# Reading a nanobody interface, one edit at a time

The target is a VRR-NUC domain-containing protein, and the binder is a nanobody of 116 residues. All the structures and binding outcomes here come from computation; nobody has measured them. Residues are numbered sequentially along each chain, not by an antibody scheme.

Target sequence: MPNDITERDVERAFAEHGRRLGAEVLKLTSPGNAGVPDRLVLFPDGTHALVELKAPGKRPRPLQQRVFSRLAAQGHPVTVVDSKAGAQLFWARNRWRFGGGGAS

Starting nanobody: EVQLVESGGGLVQAGGSLRLSCAASGSISSVNVMGWYRQAPGKQRVVVASIDSRGITEYSNSVKGRFTISRDNAKNTVYLQMNSLKPEDTAVYYCWLVQADLNEYWGQGTQVTVSS

In the starting model, the nanobody sits against a helical stretch of the target that includes Leu89, Ala92, Arg93, Arg95 and Trp96. From CDR1, Val31 and Val33 cover Leu89, Ala92 and Arg93. In CDR2, Asp52 and Glu58 form salt bridges with the target's Arg93. CDR3 brings Trp96, Val98, Leu102 and Glu104 to the neighbouring surface, with Glu104 salt-bridged to the target's Arg95. Framework residues Tyr37 and Val47 rest on the target's Trp96. Both chains have a Trp96, so watch whose is meant.

Each mutant below is compared with the parent, meaning the best design so far.

## 1. p.Leu102Asn

Assuming the p.Leu102Asn variant were built, would it beat the parent at binding the target? Probably not; it is predicted to fall short, and the parent stays. In CDR3, Leu102 nestles against the target's Leu21, Trp91 and Ala92, while its backbone hydrogen-bonds to Arg95. With Asn102, the model finds no placement it can trust. A likely reason is that a polar amide is a poor replacement for a greasy side chain among such hydrophobic neighbours.

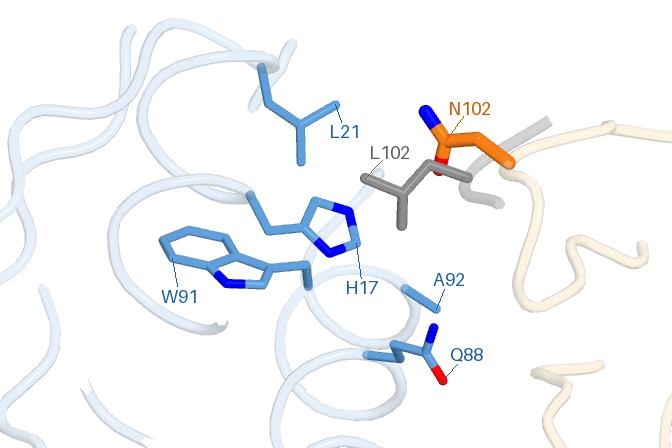
p.Leu102Asn in close-up, with the old side chain gray, the new one orange, and the target's His17, Leu21, Gln88, Trp91 and Ala92 blue. These views use one predicted model apiece and draw its polar contacts as dashes; the text counts only contacts that most of the models share.

## 2. p.Arg54Gln

Does p.Arg54Gln, in CDR2, improve complementarity at the interface with the target? No, predicted binding is essentially unchanged, so the parent stays. Arg54 lies against the target's Leu89, and Gln54 does the same. Glu58 loses its salt bridge with Arg93, yet the prediction shows no clear penalty, which the contacts don't explain. Gln is uncharged but still fairly long, which may be enough to cover Leu89.

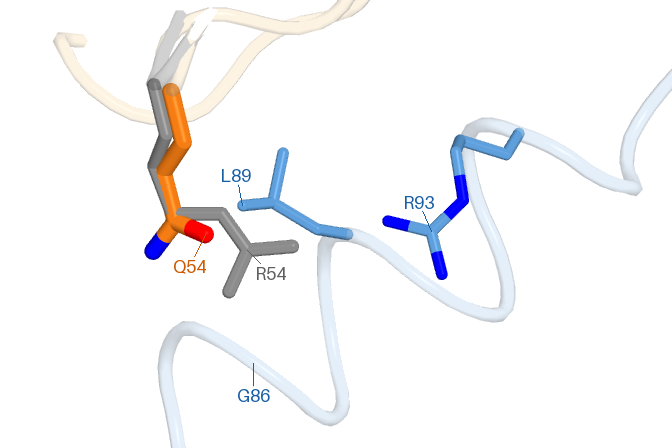
p.Arg54Gln beside the target's Gly86, Leu89 and Arg93.

## 3. p.Leu102Tyr

Is p.Leu102Tyr, in CDR3, expected to be affinity-enhancing or affinity-reducing? Expected to be enhancing, and this mutant becomes the new parent. Tyr102 keeps everything Leu102 had: the contacts with the target's Leu21, Trp91 and Ala92, and the backbone hydrogen bond to Arg95. It also packs against His17 and hydrogen-bonds to it. Nearby, Ser50 gains a hydrogen bond to Arg93, and the nanobody's Trp96 now lies against Arg93. The probable advantage is that Tyr pairs a broad aromatic ring with a hydroxyl group.

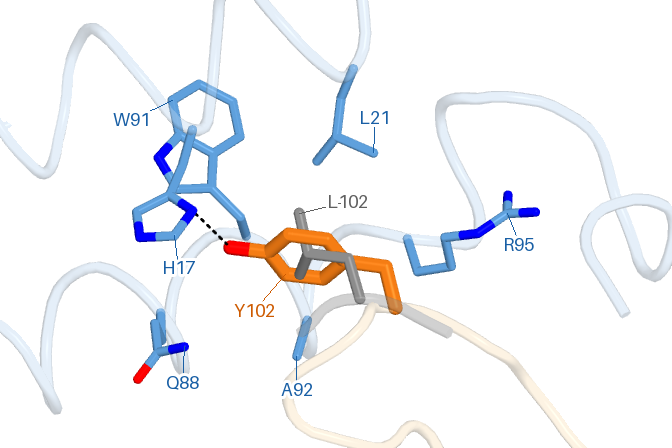
p.Leu102Tyr beside the target's His17, Leu21, Gln88, Trp91, Ala92 and Arg95.

## 4. p.Ser50Trp

Assuming the p.Ser50Trp variant were built, would it beat the parent? Probably not; it is predicted to bind less well, and the parent is kept. Ser50, in CDR2, hydrogen-bonds to the target's Arg93. Trp50 stacks its bulk on that arginine instead, but Ile56 loses its backbone hydrogen bond to Arg93, and Glu58 loses both its packing and its salt bridge there. Trp is much larger than Ser, so it may be crowding its neighbours away.

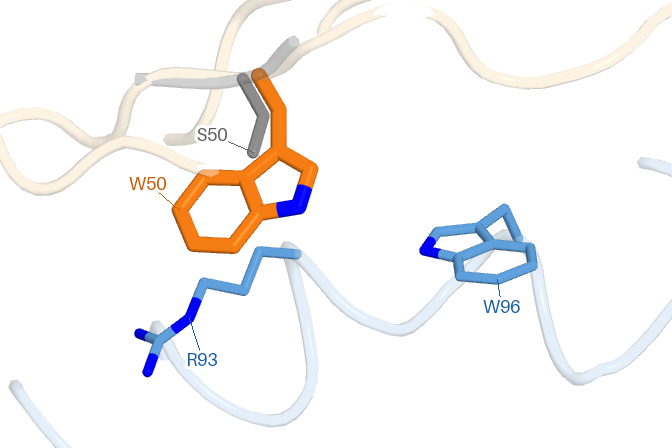
p.Ser50Trp beside the target's Arg93 and Trp96.

## 5. p.Glu58Trp

Does p.Glu58Trp, in CDR2, improve complementarity with the target? No, binding is predicted to worsen, and the parent stands. Glu58 packs against the target's Arg93 and forms a salt bridge with it. Trp58 turns to the target's Trp96 instead. The hydrogen bonds from Ser50 and from the backbone of Ile56 to Arg93 also go, although Ile56 now packs on that arginine. The nanobody's Trp96 moves from Arg93 to Arg95. Trp has no negative charge to offer an arginine, which plausibly accounts for part of the loss.

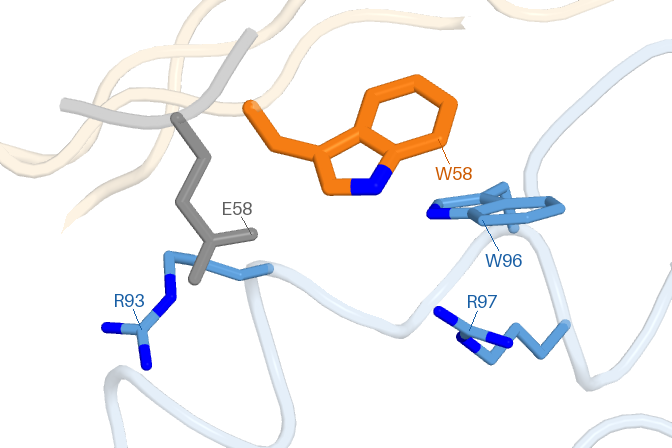
p.Glu58Trp beside the target's Arg93, Trp96 and Arg97.

## 6. p.Asp52Glu

Is p.Asp52Glu, in CDR2, expected to be affinity-enhancing or affinity-reducing? Expected to be reducing, so the parent is unchanged. Asp52 packs on the target's Leu89 and Arg93 and is salt-bridged to Arg93. Glu52 keeps the salt bridge and the Leu89 contact but no longer packs on Arg93, and the hydrogen bonds from Ser50 and the Ile56 backbone disappear. The charge is the same, so the extra length of Glu may be what unsettles this tight cluster.

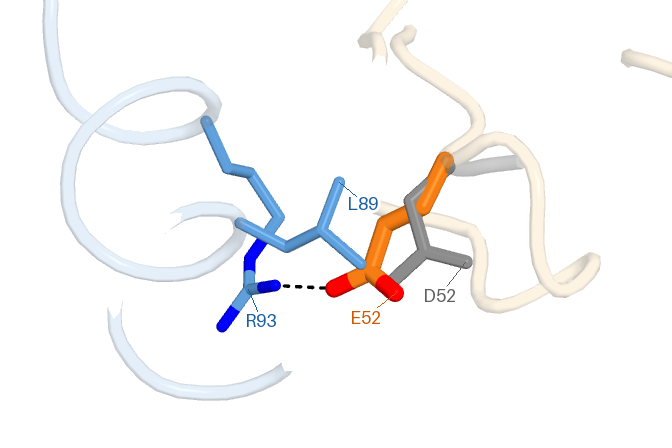
p.Asp52Glu beside the target's Leu89 and Arg93.

## 7. p.Arg54Asn

Assuming the p.Arg54Asn variant were built, would it beat the parent? Probably not; the prediction puts it behind, and the parent stays. Arg54, in CDR2, covers the target's Leu89 while sitting close to the like-charged Arg93. Asn54 still reaches Leu89 and removes that awkward pairing. Yet Ser50 and the Ile56 backbone lose their hydrogen bonds to Arg93, and Glu58 no longer packs there. Asn is much shorter than Arg, so it may support this part of the loop less well.

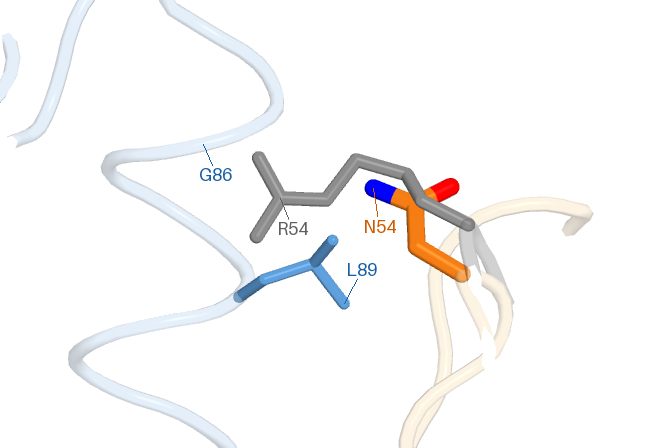
p.Arg54Asn beside the target's Gly86 and Leu89.

## 8. p.Asp52Ser

Does p.Asp52Ser, in CDR2, improve complementarity with the target? No, binding is predicted to worsen by a large margin, and the parent holds. Asp52 touches the target's Leu89 and Arg93 and forms a salt bridge with the arginine. For Ser52, the model can't settle on a reliable pose. Ser carries no charge, so it can't replace that salt bridge, a likely contributor to the drop.

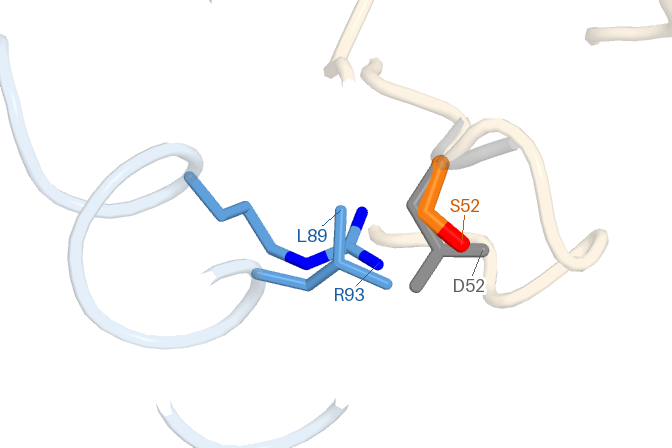
p.Asp52Ser, laid onto the parent's pose, beside the target's Leu89 and Arg93.

## 9. p.Trp96Val

Is p.Trp96Val, in CDR3, expected to be affinity-enhancing or affinity-reducing? Expected to be strongly reducing, and the parent remains. The nanobody's Trp96 lies against the target's Arg93. With Val96, no dependable pose emerges. Val is far smaller and has no aromatic face to lay on an arginine, so lost surface is a reasonable guess at the cause.

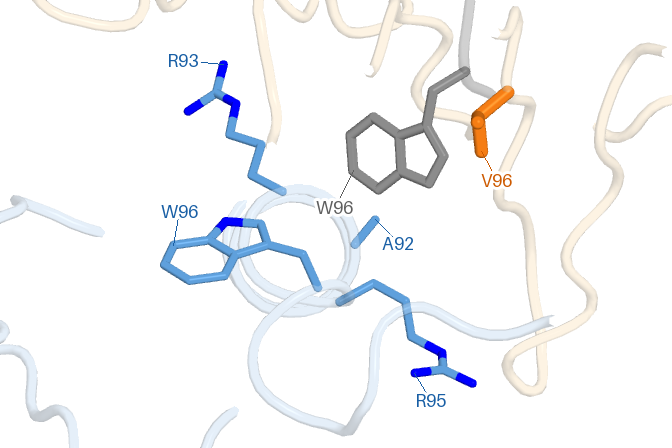
p.Trp96Val beside the target's Ala92, Arg93, Arg95 and Trp96.

## 10. p.Tyr102His

Assuming the p.Tyr102His variant were built, would it beat the parent? Probably not; it is predicted to fall far short, and the parent keeps its tyrosine. In CDR3, Tyr102 hydrogen-bonds to the target's His17, packs against His17, Leu21, Trp91 and Ala92, and makes a backbone hydrogen bond to Arg95. The model gives His102 no credible placement. His is aromatic too, but it is smaller and more polar than Tyr, which probably suits these hydrophobic neighbours less.

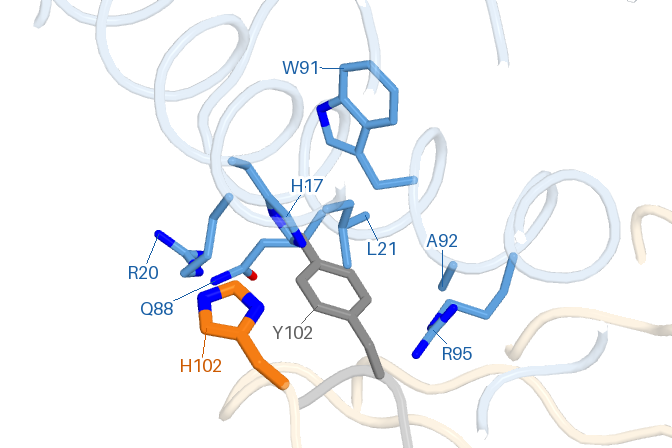
p.Tyr102His beside the target's His17, Arg20, Leu21, Gln88, Trp91, Ala92 and Arg95.

## 11. p.Ser50His

Does p.Ser50His, in CDR2, improve complementarity with the target? No, predicted binding is about the same, and the parent is retained. Ser50 hydrogen-bonds to the target's Arg93. The His50 side chain hydrogen-bonds to that residue's backbone instead and adds packing on the target's Trp96, while Ile56 loses its backbone hydrogen bond to Arg93. The gains and losses seem to offset each other.

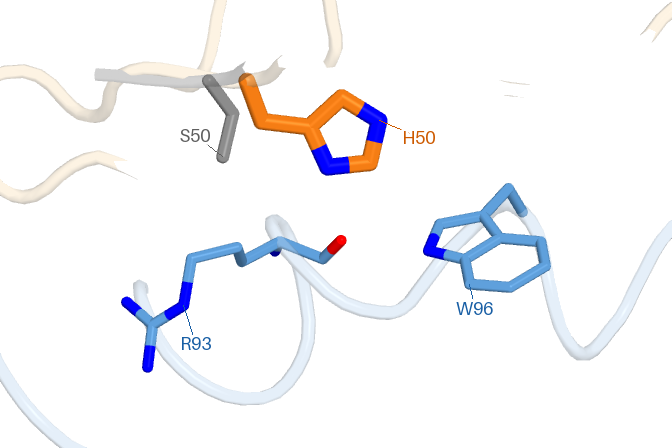
p.Ser50His beside the target's Arg93 and Trp96.

## 12. p.Glu58Val

Is p.Glu58Val, in CDR2, expected to be affinity-enhancing or affinity-reducing? Expected to be reducing, and heavily so; the parent stays. Glu58 packs on the target's Arg93 and is salt-bridged to it. Val58 leaves the model without a convincing pose. As with Trp58, the negative charge is gone, and that probably matters beside an arginine.

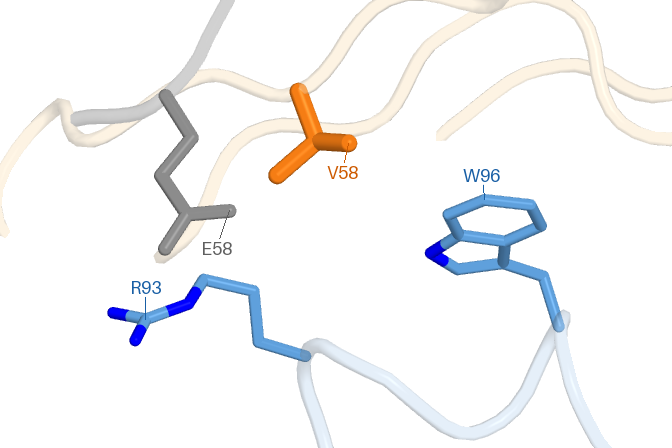
p.Glu58Val beside the target's Arg93 and Trp96.

## 13. p.Asp52Leu

Assuming the p.Asp52Leu variant were built, would it beat the parent? Probably not; a large loss is predicted, and the parent is kept. Asp52, in CDR2, contacts the target's Leu89 and Arg93 and holds a salt bridge with the arginine. Leu52 might look like a good partner for Leu89, but no pose can be relied on. Leu can't pair with the charge on Arg93, which is again the likeliest problem.

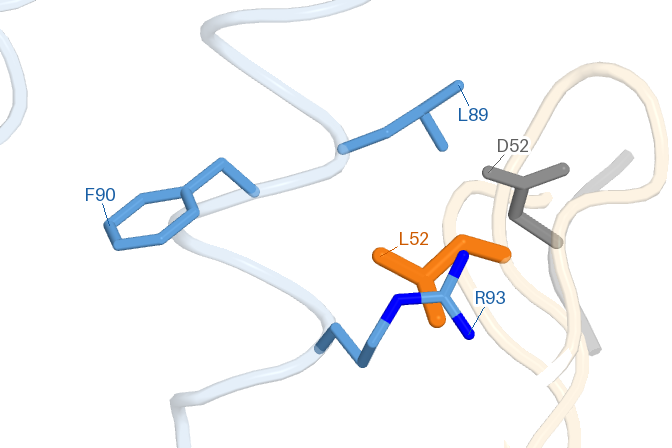
p.Asp52Leu, laid onto the parent's pose, beside the target's Leu89, Phe90 and Arg93.

## 14. p.Glu104Arg

Does p.Glu104Arg, in CDR3, improve complementarity with the target? Yes, binding is predicted to improve by a large margin, and this mutant becomes the new parent. Glu104 packs on the target's Arg95. Arg104 still does, despite the like charges, and also covers the target's Trp96, while its side chain hydrogen-bonds to the backbone of Gly100. The nanobody's own Trp96 leaves Arg93 for the target's Trp96, where Trp106 joins it. The greater length of Arg plausibly lets it reach more of the surface, outweighing the repulsion.

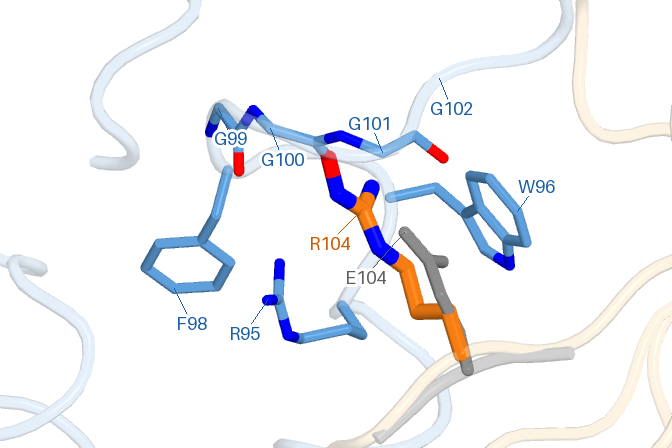
p.Glu104Arg beside the target's Arg95, Trp96, Phe98, Gly99, Gly100, Gly101 and Gly102.

## 15. p.Gln99Asp

Is p.Gln99Asp, in CDR3, expected to be affinity-enhancing or affinity-reducing? Expected to be reducing, so the parent stands. Gln99 only grazes the target's Ala92, and Asp99 does no more. The visible change is at Tyr102, which gives up its contact with the target's Leu21 and picks up one with Gln88. That hints at a less favourable fit for the tyrosine, but the contacts don't fully explain the result.

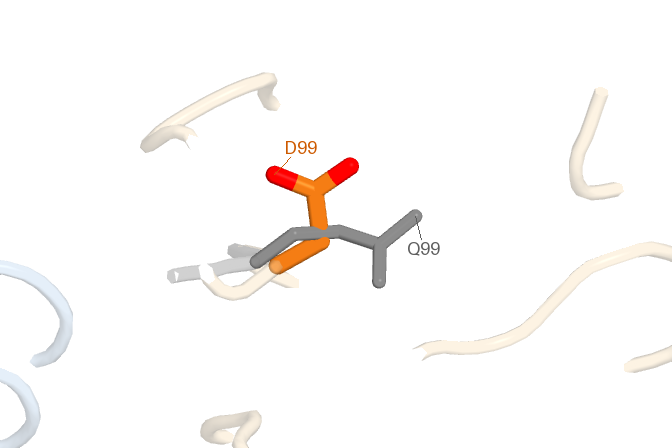
p.Gln99Asp, with no target residue close enough to be drawn.

## 16. p.Glu58Asp

Assuming the p.Glu58Asp variant were built, would it beat the parent? Probably not; the two are predicted to be about even, and the parent stays. In CDR2, Glu58 packs on the target's Arg93 and forms a salt bridge with it. Asp58 is shorter and makes only marginal contact. It does keep the negative charge near the arginine, which may be why it fares better than the uncharged Trp58 and Val58.

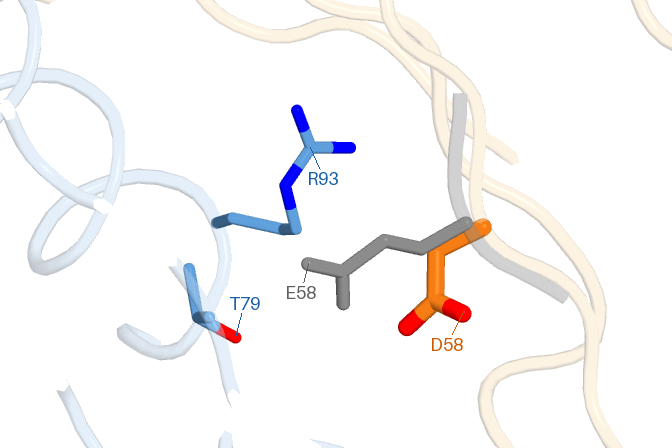
p.Glu58Asp beside the target's Thr79 and Arg93.

## 17. p.Val33Pro

Does p.Val33Pro, in CDR1, improve complementarity with the target? No, binding is predicted to worsen greatly, and the parent is unchanged. Val33 packs against the target's Leu89, Ala92 and Arg93. Pro33 yields no pose worth trusting. Proline restricts the backbone, so it may prevent the loop from taking the shape this contact needs.

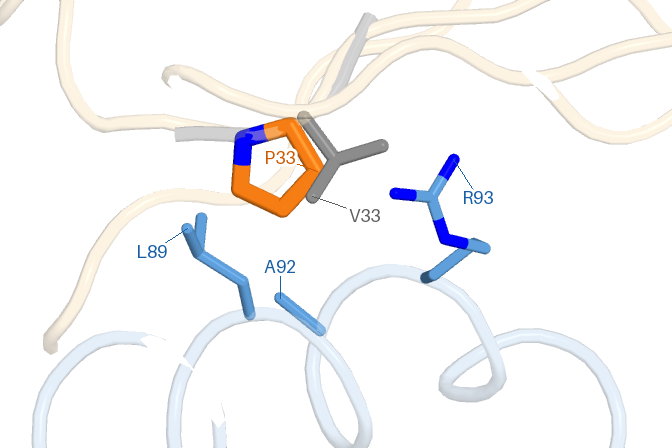
p.Val33Pro, laid onto the parent's pose, beside the target's Leu89, Ala92 and Arg93.

## 18. p.Ser50Glu

Is p.Ser50Glu, in CDR2, expected to be affinity-enhancing or affinity-reducing? Expected to be strongly reducing, and the parent remains. Ser50 hydrogen-bonds to the target's Arg93. An acid here sounds attractive on paper, yet the model can't place Glu50 with any confidence. Asp52 and Glu58 already engage that arginine, so a third negative charge may bring more repulsion than benefit.

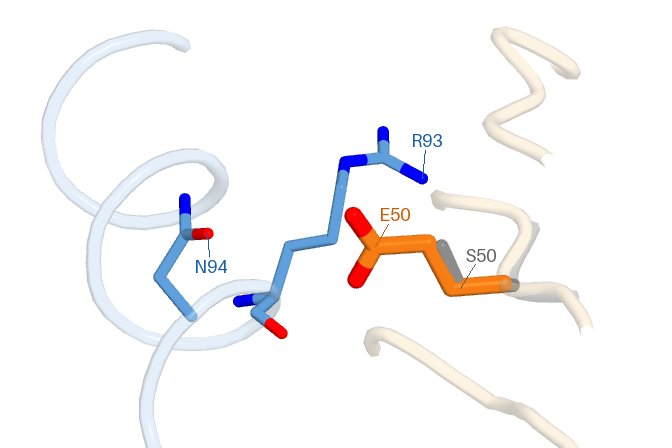
p.Ser50Glu, laid onto the parent's pose, beside the target's Arg93 and Asn94.

## 19. p.Arg54Lys

Assuming the p.Arg54Lys variant were built, would it beat the parent? Probably not; it is predicted to be weaker, and the parent stays. Arg54, in CDR2, packs on the target's Leu89, and so does Lys54, with its positive charge intact. Around it, Ser50 and the Ile56 backbone lose their hydrogen bonds to Arg93, and Asp52 stops packing there. Tyr102 gains a contact with Gln88. Why so mild a swap disturbs its neighbours isn't clear from the contacts.

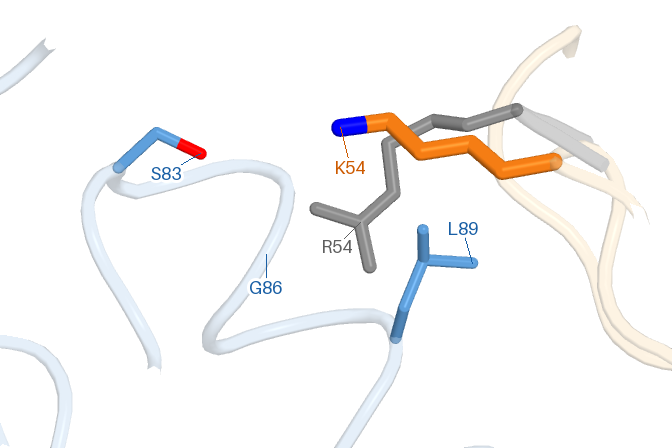
p.Arg54Lys beside the target's Ser83, Gly86 and Leu89.

## The design that comes out ahead

The overall best is the starting nanobody with two edits, p.Leu102Tyr and p.Glu104Arg. It is predicted to bind far better than the start, and its modelled interface is confident.

Final nanobody: EVQLVESGGGLVQAGGSLRLSCAASGSISSVNVMGWYRQAPGKQRVVVASIDSRGITEYSNSVKGRFTISRDNAKNTVYLQMNSLKPEDTAVYYCWLVQADYNRYWGQGTQVTVSS

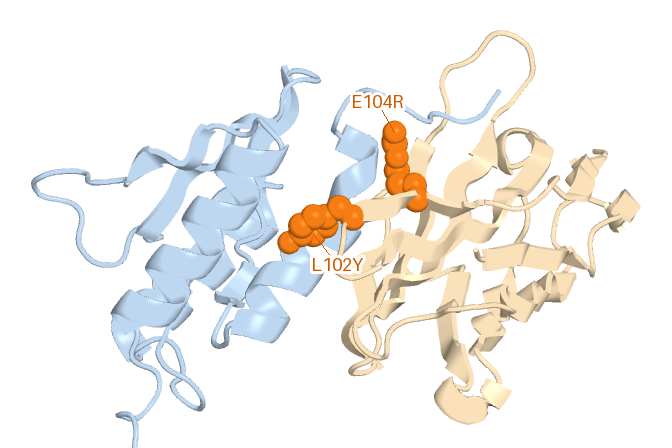
The whole final complex, with the target pale blue, the nanobody pale orange, and the side chains that differ from the start as orange spheres.

## What this target wants from a binder

The predictions favor a nanobody that surrounds the target's Arg93 with a precise set of partners. Position 52 wants aspartate: serine and leucine do far worse, and even glutamate loses ground. Position 58 wants a negative charge, with aspartate about as good as glutamate, while tryptophan and valine fall behind. Position 50 suits serine or histidine; avoid tryptophan and, above all, glutamate.

Around the target's Leu21, Trp91 and Ala92, position 102 favors tyrosine, which can also reach His17. Leucine is a weaker choice, and asparagine and histidine are best avoided. Position 104 favors a long, positively charged arginine over glutamate, even beside the target's Arg95, seemingly because it reaches Trp96 and the backbone of Gly100.

At position 96, keep the nanobody's large aromatic tryptophan rather than valine. At position 33, keep valine and avoid proline. Position 54 is harder to read: arginine is the safe choice, asparagine and lysine look worse, and glutamine came out even, though only before tyrosine was in place at 102. At position 99, glutamine is preferred to aspartate, for reasons that remain unclear.

The broader lesson is to judge an edit by its neighbours as well as its own contacts. Several weaker mutants kept their direct contact with the target while hydrogen bonds to Arg93 nearby disappeared.